User: How does this antibody Fv sit on its target, a DUF2577 domain-containing protein from Chengkuizengella marina?

Target: MKNIDKLAQMFKERENQDYIGVTIGNVISTSPLRISYGQSVILESRHLVISKTFFNSHAEKGDKVMMMPDNKLKKWYVIDTVVSM

Starting design: VH: EVQLQQSGAELVKPGASVKLSCTASGFTLRDYHMHWVKQRPEQGLEWIGRILAEFDVRKYDPKFQGKATITADTSSNAAYLQLSSLTSEDTAVYFCARLGDGLDYWGQGTLVTVSS VL: DIVLTQSPASLAVSLGQRATISCRASESDDYKSASLFHWYQQKPGQPPKLLIYRASNLASGIPTRFSGSGSRTDFTLTINPVEADDVATYYCQQLGKKSDAFGGGTKLEIK

Structure prediction before any mutation:
Amino acid sequence: MKNIDKLAQMFKERENQDYIGVTIGNVISTSPLRISYGQSVILESRHLVISKTFFNSHAEKGDKVMMMPDNKLKKWYVIDTVVSM
Amino acid sequence: EVQLQQSGAELVKPGASVKLSCTASGFTLRDYHMHWVKQRPEQGLEWIGRILAEFDVRKYDPKFQGKATITADTSSNAAYLQLSSLTSEDTAVYFCARLGDGLDYWGQGTLVTVSS
Amino acid sequence: DIVLTQSPASLAVSLGQRATISCRASESDDYKSASLFHWYQQKPGQPPKLLIYRASNLASGIPTRFSGSGSRTDFTLTINPVEADDVATYYCQQLGKKSDAFGGGTKLEIK
Repeated sequence: MKNIDKLAQMFKERENQDYIGVTIGNVISTSPLRISYGQSVILESRHLVISKTFFNSHAEKGDKVMMMPDNKLKKWYVIDTVVSM
Repeated sequence: EVQLQQSGAELVKPGASVKLSCTASGFTLRDYHMHWVKQRPEQGLEWIGRILAEFDVRKYDPKFQGKATITADTSSNAAYLQLSSLTSEDTAVYFCARLGDGLDYWGQGTLVTVSS
Repeated sequence: DIVLTQSPASLAVSLGQRATISCRASESDDYKSASLFHWYQQKPGQPPKLLIYRASNLASGIPTRFSGSGSRTDFTLTINPVEADDVATYYCQQLGKKSDAFGGGTKLEIK
């Protein structure tokens, strides 16, 4: 009973946090590198960490990328271009 | 205004090394892919490699692996091409160029002459 | 390893006529191959100048008599009508997985 209540409270605290896991960004410029997240966030090269696969892919405006932020939303890790639909 | 200013002509001996510079104005170089291109006298364009300075990543044409080293200094807003173990085949004009929509801005080129 | 073959190596065209320059890649290596092709003009003693980016888009300040087309492995630069100022060497480029290679060039002359 007490342990179940403690566990429920922990889940409630995590529900109040936005977890941005793996998400999709949109390439809006390749050079200079700019990637949008959602409608209003523009990530510039200083906000990014890119994989070698992404660097070699010659991503273009309009491509989608798989990415994830760190816990403080200061760096976004770009994994690769993707095809969605 | 976007400009790429390259260092002056070089006259060097076989076996030496040379380091060429390309200084950007009108844009922040670290955010752009910067390319290097070789052109021997009366010959076509040969791609050497590119760098993305913000991430310190670079890629070379296989022919230039071990010959060319591309670096950048973001505080100087400049990119560099170092050529090692020079031979007469390295006598050429070397261009730097910025990738935007295609290679939209080019430096004026630097002539390297390798002579004994 | 992608090899770009330009043809012809040289071309003589009368003023006011059409010039057509071809660029063929030895292989198609992804779903966006047309988007990775660019065309450049180079006059003697000058650096190259961007004409066409991503196969068909006209670069800033380039006259509309220049156009590009193609897909997959076959790309074309068209100059129509040819003017005296168009005497130059033309290069295609593909941004590829191993190299961002250039074609061998096509020299355009006026007959």

Model: Numbering each chain sequentially, VH H33, R50, L52, V57 and K59 surround target F55, while VH F55 rests on a largely hydrophobic target patch of L33, S45, L48, V49 and I50. VL mainly meets the target around H58, E60 and D63. All structures and binding effects here are computed estimates that experiments would have to confirm.

User: What does VL Y31F do?

Model: It ranks about the same as the start, which remains the baseline. Without its hydroxyl, the ring leaves target V83 and only grazes E60. VL K32 loses its salt bridge to target D63, perhaps offset by a new hydrogen bond from VL S33 to target E60.

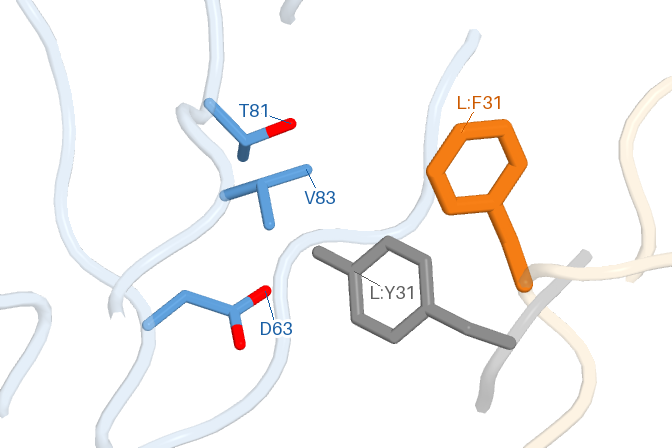
VL Y31F near target D63, T81 and V83, with the old side chain gray, the new one orange and target residues blue. Dashes in these pictures mark polar contacts in a single prediction; the text follows the consensus of the predictions, so the two can differ.

User: And VH D31N?

Model: This is computed to be roughly neutral and is not kept. Replacing the carboxylate with an amide removes a hydrogen bond to target S45, but VH E54 forms one instead, possibly compensating.

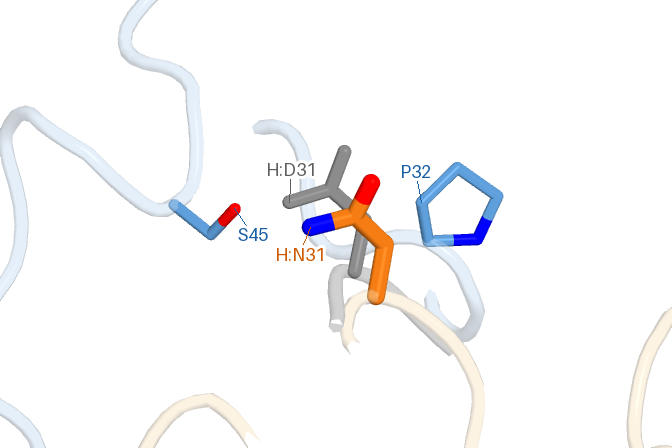
VH D31N beside target P32 and S45.

User: What about VL S35K+L95I?

Model: Predicted binding hardly changes, so the baseline stands. The lysine lies against target E60 without serine's hydrogen bond, and isoleucine preserves the contact with target H58. VL K97 gains contact with target S57, while hydrogen bonds to S57 and H58 disappear elsewhere.

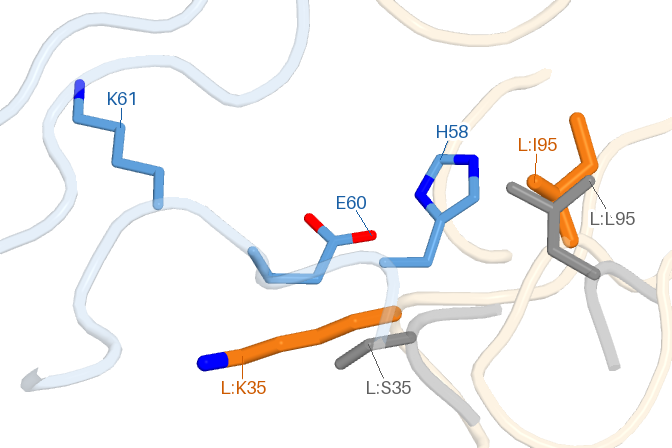
VL S35K+L95I with target H58, E60 and K61.

User: How does VH R50I fare?

Model: It ranks far lower and is dropped. The arginine lies against target F55 and H58, hydrogen bonding to the F55 backbone and to H58. Isoleucine lacks that reach and those donors, a likely cause, although the mutant cannot be placed reliably on the target.

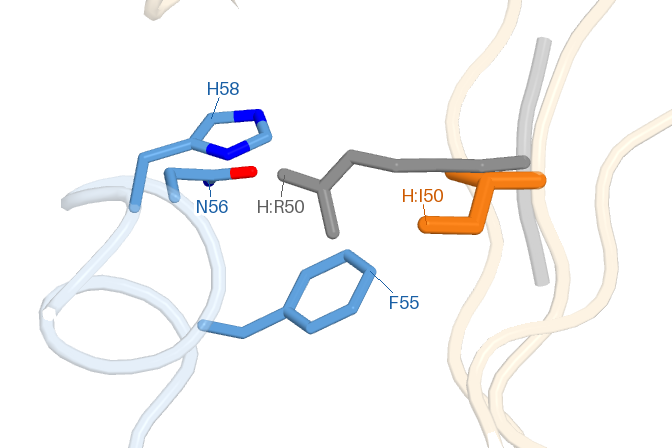
VH R50I near target F55, N56 and H58.

User: What happens with VL D30P+S35E?

Model: The pair ranks about level with the baseline and is set aside. VL position 30 has no lasting target contact with either residue. The new glutamate loses serine's hydrogen bond and packing with target E60, suggesting those contacts are dispensable.

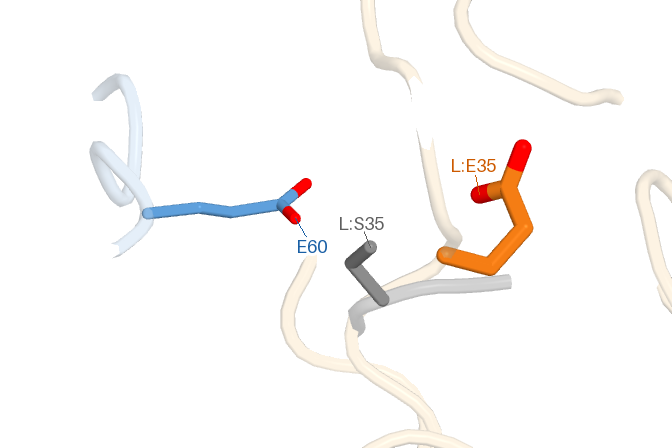
VL S35E and target E60.

User: And VL G96S?

Model: This mutant is predicted to bind better and becomes the baseline. The CDR-L3 glycine makes a backbone hydrogen bond to target H58, whereas serine only brushes N56 and H58. The contacts do not explain the gain, though serine may limit the loop's flexibility.

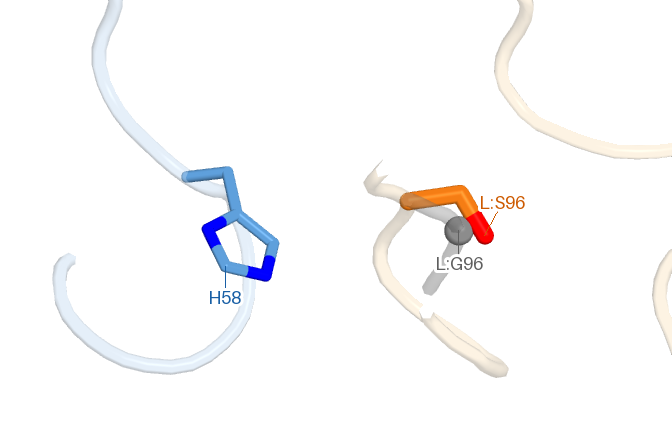
VL G96S beside target H58.

User: What does VL K97S do next door?

Model: Its rank is essentially unchanged, so lysine stays. The shorter serine gives up contact with target S57 and just skims N56. VL K32 settles against target S57 and H58, which may cover the loss.

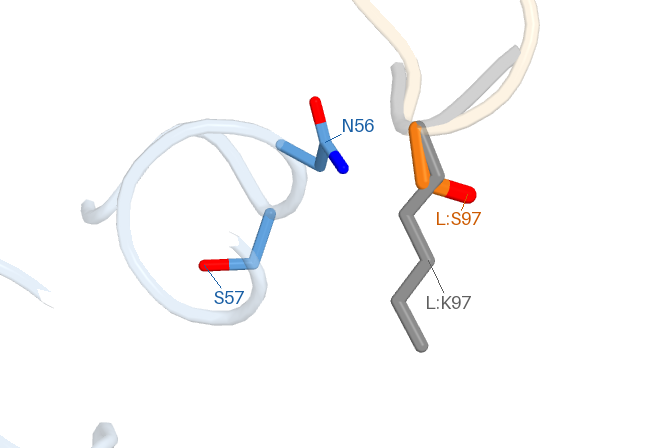
VL K97S with target N56 and S57.

User: What about VH F55S?

Model: It is computed to be strongly unfavorable and is discarded. In the baseline, this CDR-H2 ring covers target S45, L48, V49 and I50. The mutant has no dependable modelled pose, but a small polar serine probably cannot replace that hydrophobic packing.

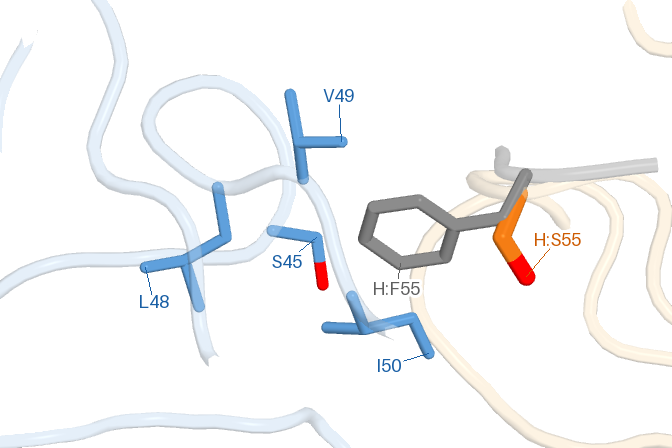
VH F55S laid onto the earlier design's pose, with target S45, L48, V49 and I50.

User: How does VH G100D compare?

Model: It ranks far higher and joins VL G96S in the baseline. The CDR-H3 glycine lightly touches target T30 and S31, and aspartate makes no persistent contact. Elsewhere, VH D31, F55 and K59 gain packing against target P32, L33 and N56, respectively. VH Y32 leaves target P32, VH F55 leaves target V49, and VH H33 loses its backbone hydrogen bond to target S31. The benefit may be indirect, through loop shape, but these contacts do not establish a cause.

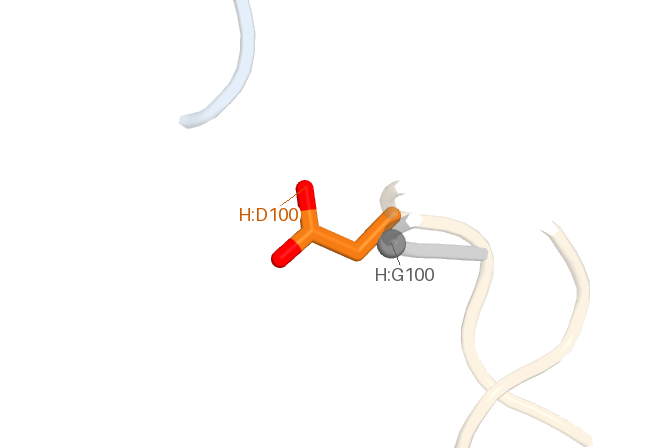
VH G100D with the old binder laid onto the new pose and no target residue close enough to draw.

User: And VH R50W+E54W?

Model: Binding is predicted to be much worse, so neither is kept. In the baseline, VH R50 holds target F55 and H58, while VH E54 touches target P32 and S45 and hydrogen bonds to the L33 backbone. Two bulky tryptophans may disrupt these contacts, but the mutant's placement is uncertain and their effects cannot be separated.

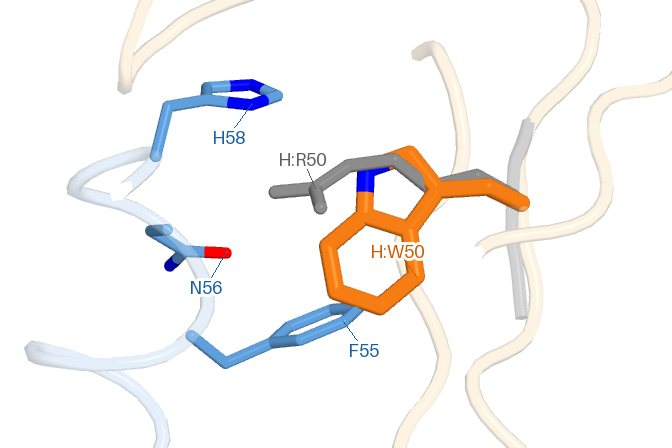
VH R50W laid onto the earlier design's pose, with target F55, N56 and H58.

User: What comes of VH H33N + VL Y31E?

Model: The combination is computed to be favorable, and both enter the baseline. Histidine's packing against target F55 dwindles to a light touch with asparagine, and glutamate loses tyrosine's faint contact with target V83. Reduced contact does not explain the improvement, and neither substitution can be credited alone.

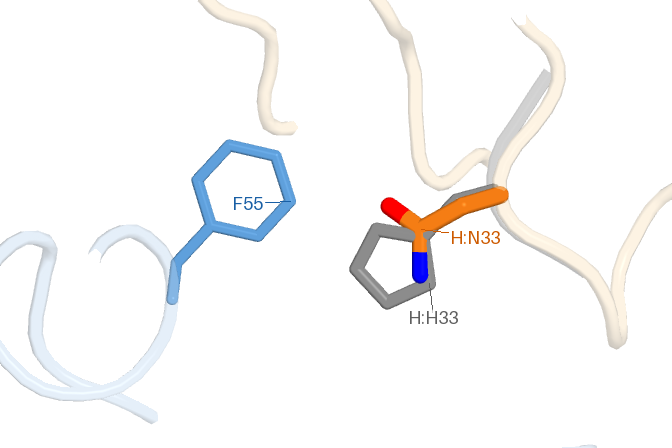
VH H33N beside target F55.

User: What about VH N33G+R50H?

Model: This ranks far lower, leaving the baseline intact. Glycine loses asparagine's slight touch on target F55. Histidine still meets that ring but lacks arginine's hydrogen bond to its backbone and the packing against target H58. VL K32 and L36 also lose contacts with target E60, and new contacts with target S45 and V83 apparently do not compensate.

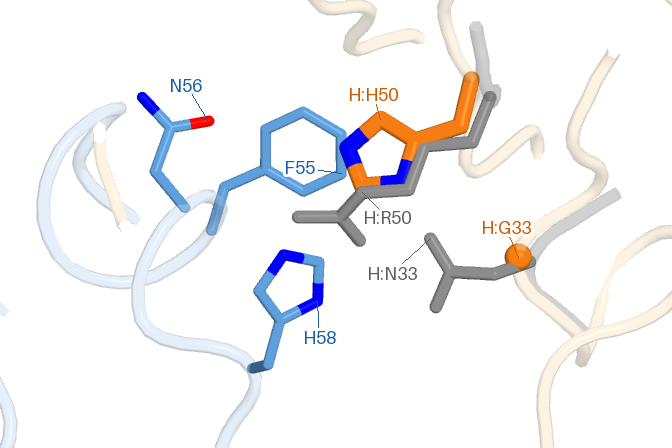
VH N33G+R50H with target F55, N56 and H58.

User: And VH R50H alone?

Model: It too is predicted to bind far worse and is rejected, so the drop does not require VH N33G. Histidine again retains only the packing against target F55, although VH K59 and VL S96 gain hydrogen bonds to target H58. Together with the isoleucine and tryptophan mutants, this suggests the site needs arginine's long reach and hydrogen-bonding tip.

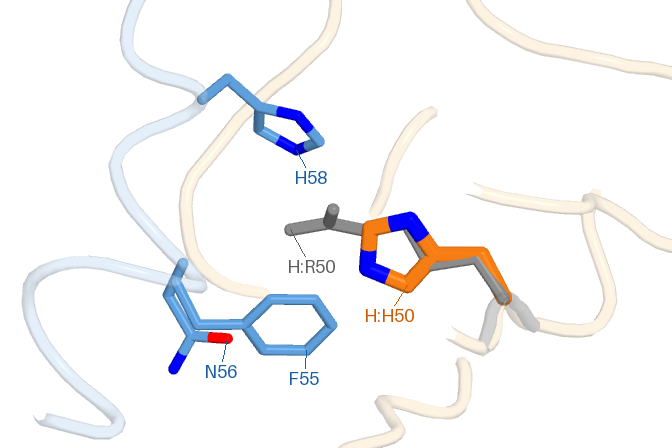
VH R50H near target F55, N56 and H58.

User: How does VH F55L do?

Model: It ranks lower, so phenylalanine stays. Leucine reaches target S45 and I50 but misses L33 and L48. VH D31 replaces VH E54 in bonding to the target L33 backbone, but comes near the like-charged target E44. The penalty is milder than serine's on an earlier baseline, suggesting both hydrophobicity and size matter.

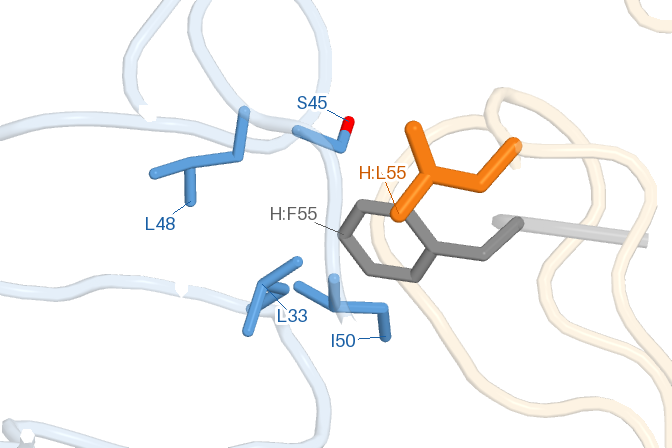
VH F55L with target L33, S45, L48 and I50.

User: What does VH V57G+R58H do?

Model: The pair is computed to be unfavorable and is not adopted. Valine rests against target F55, which glycine scarcely reaches, while VH position 58 only grazes it with either residue. Lost valine packing is a plausible cause, but no mutant isolates it.

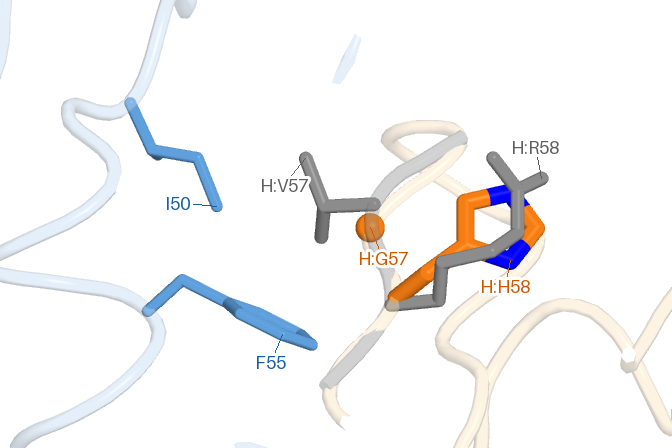
VH V57G+R58H near target I50 and F55.

User: Which design ranks highest, and what does this target want?

Model: The best carries VH H33N+G100D and VL Y31E+G96S. It ranks far higher than the start, with a confidently modelled interface.

Final design: VH: EVQLQQSGAELVKPGASVKLSCTASGFTLRDYNMHWVKQRPEQGLEWIGRILAEFDVRKYDPKFQGKATITADTSSNAAYLQLSSLTSEDTAVYFCARLDDGLDYWGQGTLVTVSS VL: DIVLTQSPASLAVSLGQRATISCRASESDDEKSASLFHWYQQKPGQPPKLLIYRASNLASGIPTRFSGSGSRTDFTLTINPVEADDVATYYCQQLSKKSDAFGGGTKLEIK

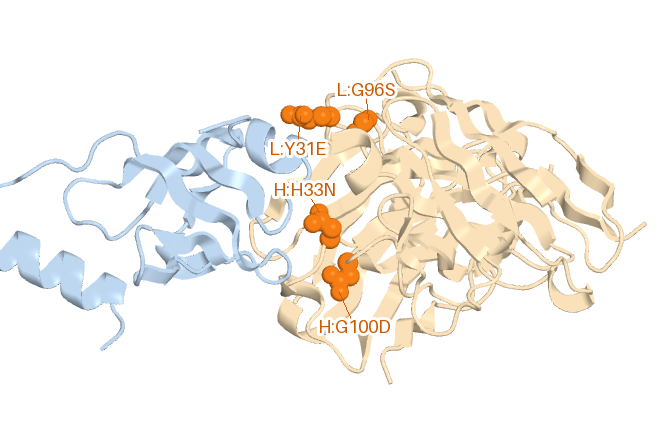
The whole final complex, with the target pale blue, the binder pale orange and side chains that differ from the start as orange spheres.

The predictions favor an interface built on CDR-H2: arginine at VH 50 to reach the target F55 backbone and H58, a large hydrophobic ring at VH 55 over target L33, L48 and I50, and probably nonpolar packing from VH L52 and V57 around target F55. VL L36, L95 and D100 meet target H58, and positive VL K32 pairs with target E60 and D63, though these positions are not varied.

They also favor aspartate at VH 100 and serine at VL 96 over glycine, despite little direct contact, while VL 31, 35 and 97 tolerate the changes tried. They argue against replacing VH R50, shrinking VH F55 or, less certainly, removing the side chain of VH V57.